# Side-chain swaps in a nanobody designed against SecD

The starting design is a 122-residue nanobody (VHH) modelled against the preprotein translocase subunit SecD from Burkholderiales, possibly a single domain of it.

Target sequence: MKAEAVLPDHVNRVEIDGVSIRKGTVAAFLASARVWTDAQAAAHAREEAERDLLDTLPSLRVLGLFDVLEIRDARLRAFVDAH

Starting nanobody: EVQLVESGGGVVQPGGSLRLSCAASGFISKLNISYWYRQAAGIERELIASITSTGITKYADSVKGRFTISRDNSENTMYLQMNSLRAEDTGLYYCVKLDIILFAIFGIPAVWGQGTLVTVSS

A model of the two together, with the target as the first chain:
């Protein structure tokens, strides 16, 4: 059986060490974080942003983002640390 | 900005061996995946082996047990050891690297080399 000829250029996700890394996942985290920390955002938008934030954390941890960067917003940092 | 150069291709008899090398120039993050693809005339490119920066390897069934992918600790050079070569192994062999950090941040796709030709003929 031939291996699947899936070209890396055409994928939106890659797997490393059992974790799926989405193309552009850092940008997704930032966009969701801006909504989550916005006092003027509607409650449903912040709730959606919260789910989206949680979805990105496994990928960001495999990437080592928080080994070299610290979240400046204290409330967001506490949320990320608790999950 | 990363450029990949394959070497080690050539003409070999069935049952013979070759060792392909892929040298990377430029910066690639420590979190990456490297691949070997091959393409025979008239056939789609085939993924034959991959190795993650943490050392996890995968092989196509067509080469399993005969080919070994490896890299040095610096991740600047990747190798494909090809043993027990067969006529159907003839083709153009490409090295490919994906920088997972650039992919995750900017969506930058994998980089491909130009290929090195392997001909297995009696």
């Amino acid at each position: 059986m031939k291996a699947e000829a899936v070209l890396p250029d055409h994928v939106n996700r890659v797997e490393i060490d059992g974790v799926s890394i989405r193309k552009g996942t850092v940008a997704a985290f930032l966009a969701s974080a801006r909504v989550w920390t916005d006092a003027q955002a509607a409650a449903h938008a912040r709730e959606e942003a919260e789910r989206d934030l949680l979805d990105t954390l496994p990928s960001l941890r495999v990437l080592g983002l928080f080994d070299v960067l610290e979240i400046r917003d204290a409330r967001l940092r506490a949320f990320v640390d608790a999950h | 900005e990363v450029q990949l150069v394959e070497s080690g291709g050539g003409v070999v008899q069935p049952g013979g061996s070759l060792r392909l090398s892929c040298a990377a120039s430029g910066f690639i993050s420590k979190l990456n995946i490297s691949y070997w693809y091959r393409q025979a005339a008239g056939i789609e490119r085939e993924l034959i082996a991959s190795i993650t920066s943490t050392g996890i390897t995968k092989y196509a069934d067509s080469v399993k047990g005969r080919f070994t992918i490896s890299r040095d600790n610096s991740e600047n050079t990747m190798y494909l050891q090809m043993n027990s070569l067969r006529a159907e192994d003839t083709g153009l062999y490409y090295c490919v690297k994906l920088d997972i950090i650039l992919f995750a941040i900017f969506g930058i796709p994998a980089v491909w080399g130009q290929g090195t030709l392997v001909t297995v003929s009696s």

Numbering runs sequentially along each chain, without an antibody scheme. All structures and binding effects are computed predictions, not measurements.

The binder's CDR3 lays Phe103 against target Asn12, Arg13, Val14 and Lys23, while the backbone of binder Phe103 and Ala104 hydrogen-bonds to that of target Gly24 to Val26. Aliphatic residues from CDR1 and CDR3 cover a hydrophobic patch that includes target Val14, Ile16, Ile21 and Leu63. Binder Tyr35, Tyr37 and Trp112 meet the loop around target Pro8, and Thr54 in CDR2 hydrogen-bonds to target Asp17.

Every swap is in the binder, and each round is built on and compared with the working design, the best so far.

## Round 1: p.Ile100Val + p.Ile101Trp

In CDR3, Ile100 rests against target Ile16 and Ile21, and Ile101 against target Leu63. The variant is a better predicted binder and becomes the working design. Val100 retains target Ile21, while Trp101 both contacts target Leu63 and hydrogen-bonds to its backbone. The indole's combination of nonpolar surface and an NH donor may explain the gain, although neither swap is tested alone.

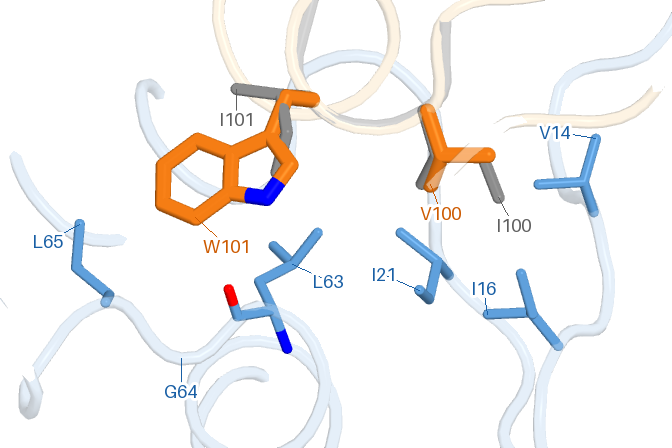
Swaps p.Ile100Val + p.Ile101Trp near target Ile21 and Leu63, with old side chains gray, new ones orange and target residues blue. Dashes in these pictures mark polar contacts in a single prediction; the text counts only contacts that most of the models share.

## Round 2: p.Phe103Gln + p.Ile105Met + p.Ala110His

Within CDR3, Phe103 spans target Asn12 to Val14, Arg22 and Lys23, Ile105 meets target Val26, and Ala110 meets target Pro8. The set is computed to be strongly unfavorable and is dropped. The binder cannot be placed reliably, perhaps because a polar amide substitutes poorly for a well-surrounded ring.

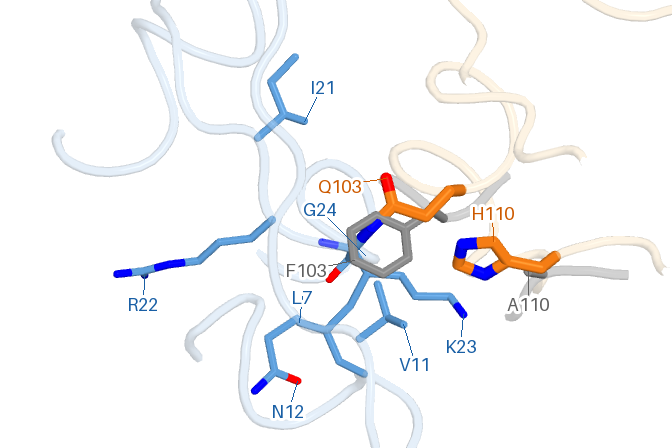
Swaps p.Phe103Gln + p.Ala110His with target Leu7, Asn12 and Lys23.

## Round 3: p.Ser50Arg + p.Ser53Arg

In CDR2, Ser50 has no consistent partner and Ser53 grazes target Ile16. This is a poorer predicted binder, so both serines stay. Arg50 only brushes target Glu15 and Arg53 makes no lasting contact, which leaves the decline unexplained.

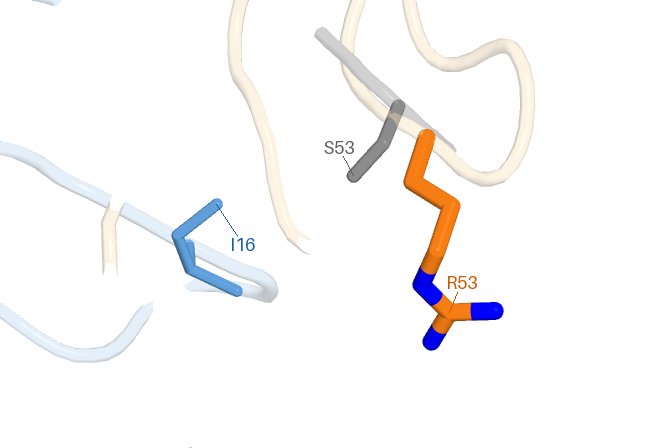
Swap p.Ser53Arg beside target Ile16.

## Round 4: p.Lys30Arg + p.Leu31Ile + p.Ser50Lys + p.Ala110Pro

Leu31 in CDR1 contacts target Ile16 and Leu63, and binder Ala110 contacts target Pro8. Binder Lys30 and Ser50 lack stable partners. Computed to be favorable, all four swaps are kept. Ile31 holds the same partners, Arg30 and Lys50 remain unengaged, and Pro110 adds target Asp9. Proline may also stiffen CDR3, but its share of the gain is unknown.

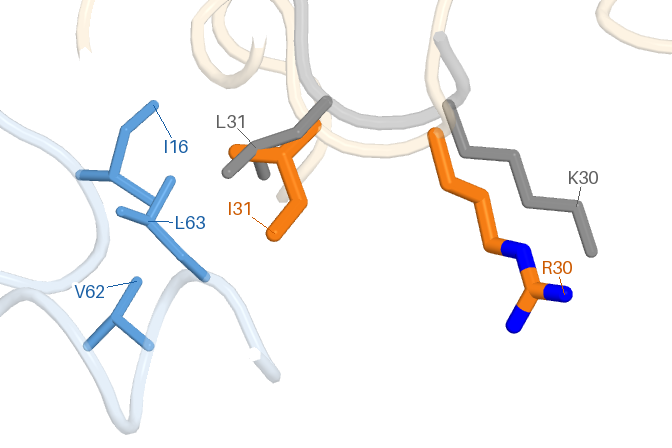
Swaps p.Lys30Arg + p.Leu31Ile with target Ile16, Val62 and Leu63.

## Round 5: p.Ile33Arg + p.Thr54Val + p.Phe103His + p.Ile105Met

Ile33 in CDR1 covers target Val14 and Ile16, and Thr54 bonds to target Asp17. Phe103 lies between the target's Val14 and Lys23 segments, with Ile105 on target Val26. The result is a much poorer predicted binder and is discarded. No dependable binding mode emerges. A charge on the hydrophobic patch, a lost hydroxyl and a more polar ring are all plausible causes.

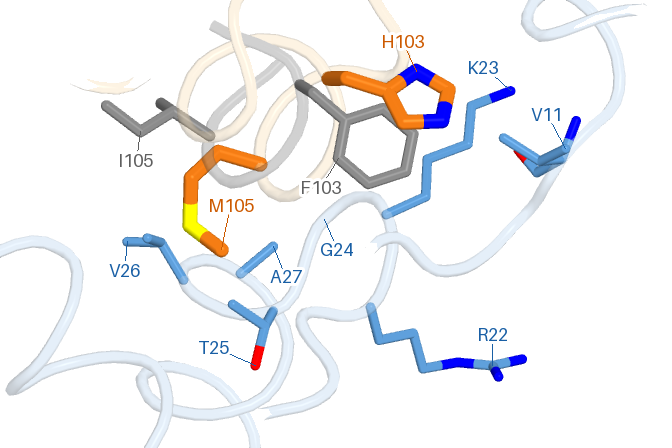
Swaps p.Phe103His + p.Ile105Met, overlaid on the earlier design's pose, near target Lys23 and Val26.

## Round 6: p.Ile33Tyr + p.Val100Leu + p.Gly107Asp

Ile33 and Val100 share target Val14 and Ile16, with Val100 also reaching target Ile21. Gly107 in CDR3 skims target Lys23. The working design stands, as these swaps are computed to be highly unfavorable. The variant's position is uncertain, but two larger side chains may crowd the same target strand.

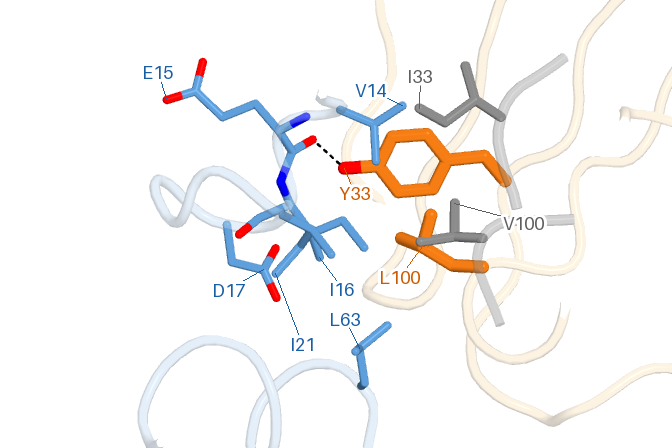
Swaps p.Ile33Tyr + p.Val100Leu with target Val14, Ile16 and Ile21.

## Round 7: p.Ile31Asp + p.Ile33Leu + p.Thr54Val + p.Ile105Asp

Together, the three isoleucines cover target Val14, Ile16, Val26 and Leu63, while Thr54 bonds to target Asp17. A far poorer predicted binder results and is set aside. It has no well-defined placement, plausibly because carboxylates are costly to bury against nonpolar surfaces.

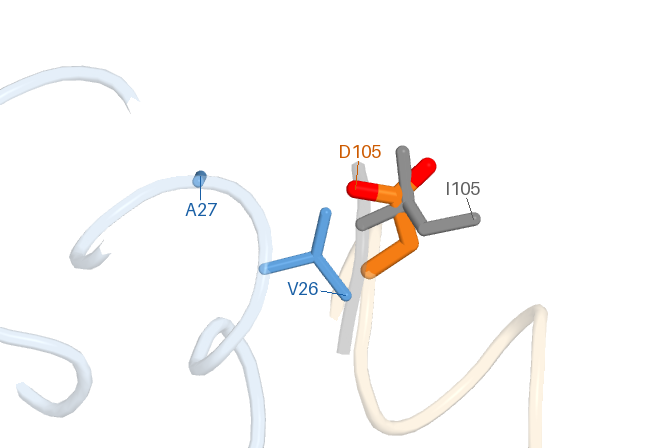
Swap p.Ile105Asp beside target Val26 and Ala27.

## Round 8: p.Ile56Lys + p.Lys58Thr + p.Ile108Thr

Ile56 and Lys58 in CDR2 and Ile108 in CDR3 make no sustained contact with the target. The variant is a much better predicted binder, and all three swaps carry forward. Lys56 just reaches target Glu15, and neither threonine engages. These contacts do not explain so large a gain, though charge attraction or less exposed hydrophobic surface might contribute.

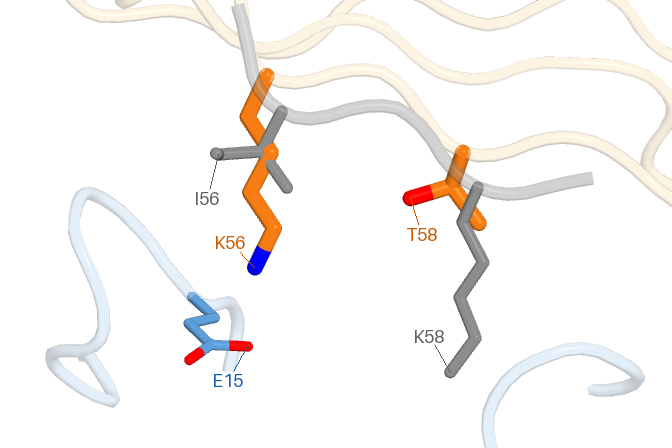
Swaps p.Ile56Lys + p.Lys58Thr with target Glu15.

## Round 9: p.Trp101Phe + p.Phe103Trp

Trp101 contacts target Leu63, Leu65 and Val68 and bonds to the backbone of the first. Phe103 sits by target Val14 and Lys23, its backbone bonded to target Gly24. The pair is computed to be markedly unfavorable and is not kept. Phe101 loses its hydrogen bond and target Val68. Trp103 adds target Val11 and Ile21 but loses the backbone bond, suggesting that fit matters more here than added surface.

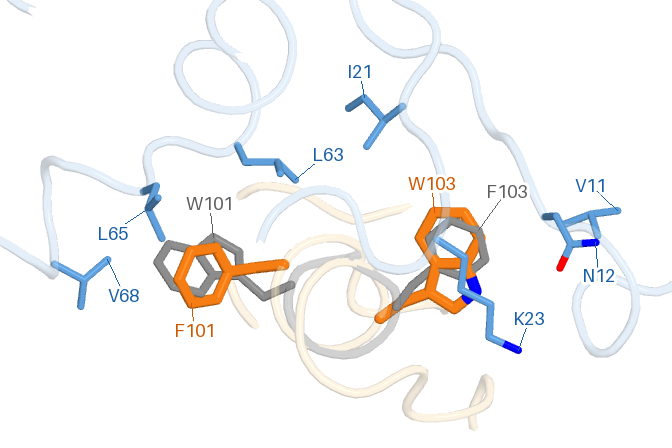
Swaps p.Trp101Phe + p.Phe103Trp with target Val11, Lys23, Leu63 and Val68.

## Round 10: p.Tyr35Leu + p.Lys56Leu + p.Leu98Phe + p.Gly107Thr

Tyr35 in CDR1 leans on target Pro8. Light contacts link Lys56 to target Glu15, Leu98 in CDR3 to target Val14, and Gly107 to target Lys23 and Gly24. This much poorer predicted binder is dropped. Its docking is unresolved, so lost ring packing against proline and crowding at binder position 98 are only possibilities.

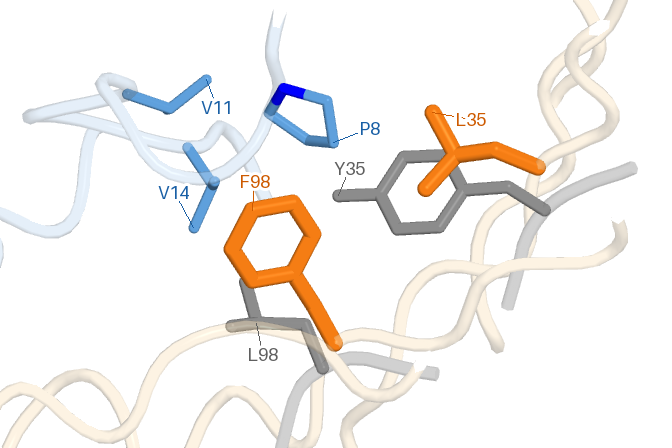
Swaps p.Tyr35Leu + p.Leu98Phe near target Pro8, Val11 and Val14.

## Round 11: p.Trp101Phe + p.Gly107Gln

Trp101 bonds to target Leu63 and also contacts target Leu65 and Val68, while Gly107 skirts target Lys23 and Gly24. The swaps are computed to be unfavorable, leaving the working design unchanged. Gln107 settles against target Lys23, but Phe101 keeps only target Leu63, without a hydrogen bond. Both Phe101 variants thus lose that bond, consistent with a role for the indole NH.

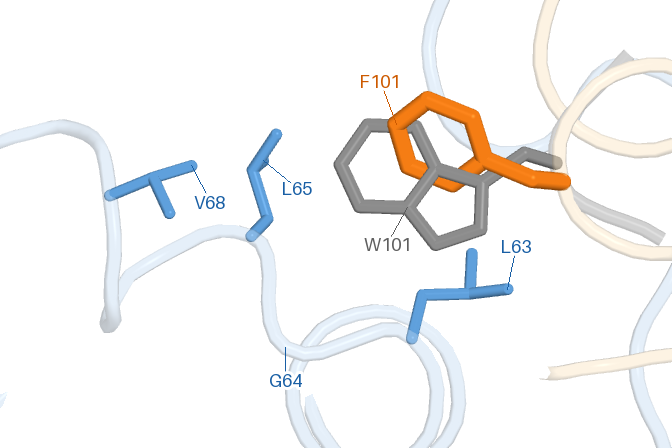
Swap p.Trp101Phe with target Leu63, Leu65 and Val68.

## Round 12: p.Val100Trp + p.Phe103Leu

Val100 sits on target Val14 and Ile21, and Phe103 bridges the target's Val14 and Lys23 segments. The variant, a far poorer predicted binder, is not retained. No reliable complex is modelled. Tryptophan may overfill the valine's site, and leucine may not replace the flat ring.

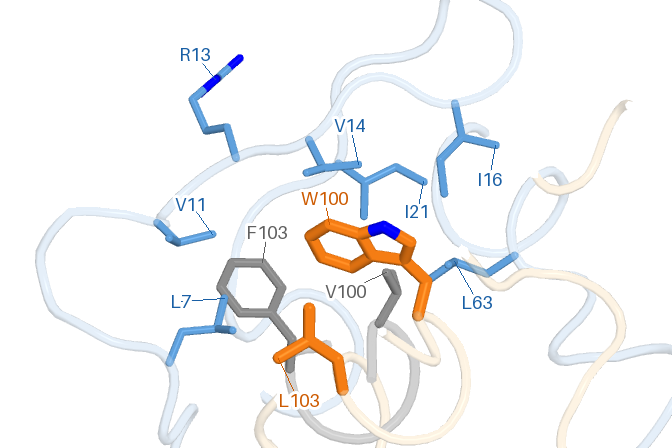
Swaps p.Val100Trp + p.Phe103Leu near target Val14, Ile16 and Ile21.

## Round 13: p.Asn32Gln + p.Leu98Pro

Asn32 in CDR1 and Leu98 make glancing contact with target Ile16 and Val14, respectively. Computed to be strongly unfavorable, the pair is discarded. The binder's orientation is left in doubt. Proline lacks a backbone NH and may distort the strand leading into CDR3.

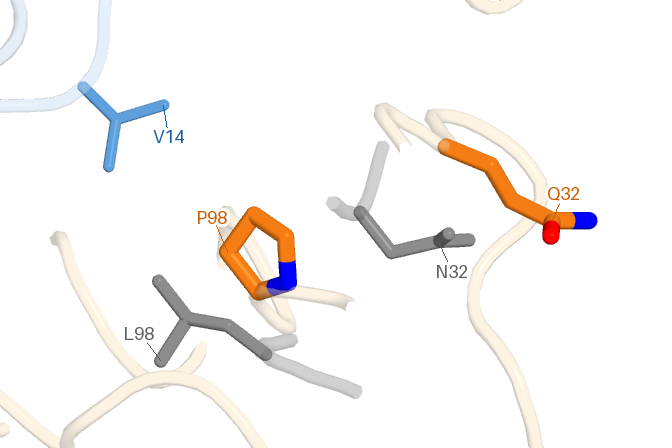
Swaps p.Asn32Gln + p.Leu98Pro with target Val14.

## Round 14: p.Leu98Ile + p.Phe103Leu

Leu98 brushes target Val14, and Phe103 contacts target Asn12 to Val14, Arg22 and Lys23. The outcome is a much poorer predicted binder, and neither swap is kept. Ile98 contacts target Val11 and Val14. Leu103 keeps the backbone bond to target Gly24 and gains target Val11, but loses target Asn12, Arg13 and Arg22. Elsewhere, binder Tyr35 leaves target Pro8, and Pro110 trades target Asp9 for Val11. The backbone bond appears insufficient without the surrounding fit.

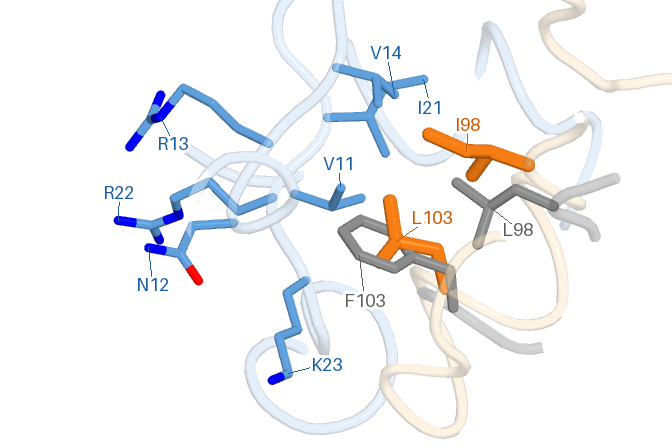
Swaps p.Leu98Ile + p.Phe103Leu with target Val11, Val14 and Lys23.

## Round 15: p.Tyr35Met + p.Phe103Met

Tyr35 rests on target Pro8, and Phe103 lies between the target's Val14 and Lys23 segments. The change is computed to be very unfavorable and is rejected. The binder finds no convincing position, possibly because flexible methionines cannot reproduce the packing of rigid rings.

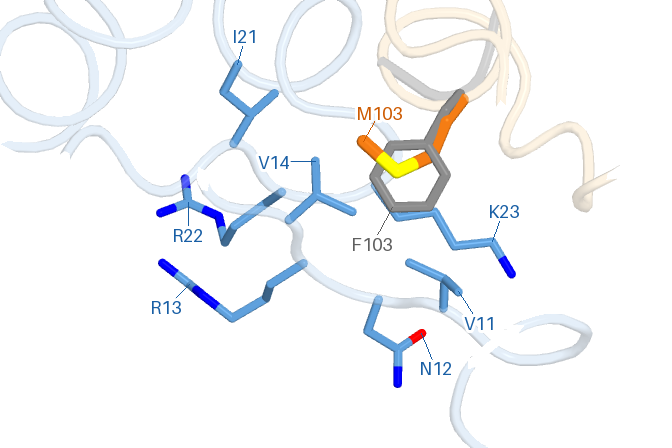
Swap p.Phe103Met among target Asn12, Val14, Arg22 and Lys23.

## Round 16: p.Ile31Trp + p.Val100Ser + p.Pro110Ser

Ile31 contacts target Ile16 and Leu63, Val100 contacts target Val14 and Ile21, and Pro110 contacts target Pro8 and Asp9. This is a far poorer predicted binder, so the working design stays. The binder shifts, leaving Trp31 and Ser100 with only marginal contacts, and binder Ile33, Tyr35 and Tyr37 lose target Val14, Pro8 and Leu7, respectively. New hydrogen bonds, from Ser110 to target His10 and from Lys50 to the backbone of target Glu15, apparently cannot offset the disrupted packing.

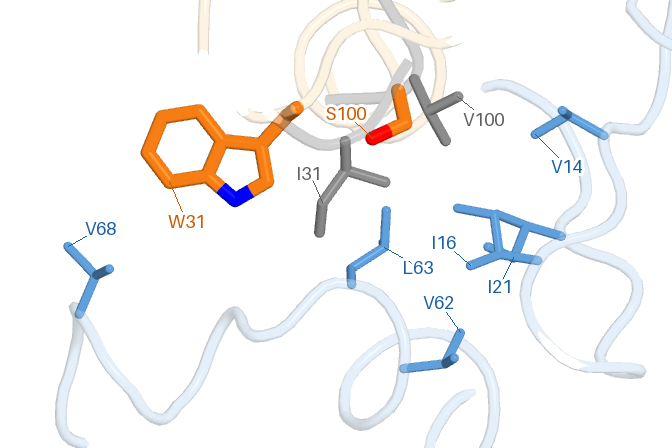
Swaps p.Ile31Trp + p.Val100Ser near target Ile16, Leu63 and Val68.

## The resulting design

The best design comes from round 8 and carries p.Lys30Arg + p.Leu31Ile + p.Ser50Lys + p.Ile56Lys + p.Lys58Thr + p.Ile100Val + p.Ile101Trp + p.Ile108Thr + p.Ala110Pro. It is a much better predicted binder than the start, with an interface modelled at moderate confidence.

Final sequence: EVQLVESGGGVVQPGGSLRLSCAASGFISRINISYWYRQAAGIERELIAKITSTGKTTYADSVKGRFTISRDNSENTMYLQMNSLRAEDTGLYYCVKLDVWLFAIFGTPPVWGQGTLVTVSS

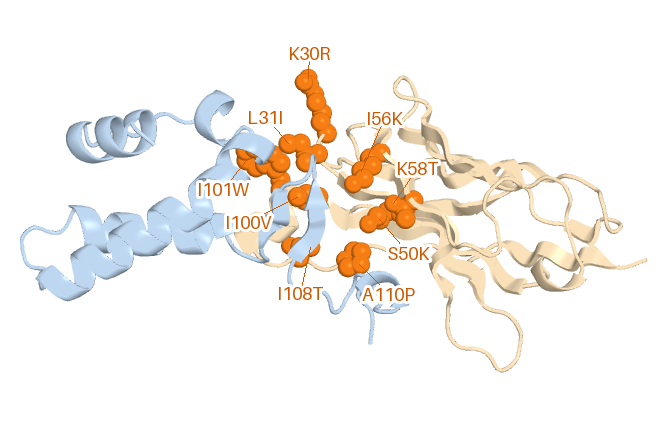
The whole final complex, with the target pale blue, the binder pale orange and side chains that differ from the start as orange spheres.

## What the predictions favor

Because swaps always come in groups, preferences at single positions are inferences. The predictions favor a CDR3 with phenylalanine at 103, tryptophan at 101 beside target Leu63, and backbone bonds from positions 103 and 104 to target Gly24 through Val26. Every variant lacking Phe103 is a much poorer predicted binder, even with another aromatic ring there.

Around this core, they favor compact aliphatic side chains at binder positions 31, 33, 100 and 105 for the target's hydrophobic surface. Binder Tyr35, Tyr37, Pro110 and Trp112 suit the loop at target Pro8, and a hydroxyl at binder position 54 suits target Asp17. At the binder's rim, Lys56, Thr58 and Thr108 are favored as a set.

The predictions disfavor combinations that put charge or extra bulk on the hydrophobic patch, remove the interface's aromatic rings, or place proline at binder position 98.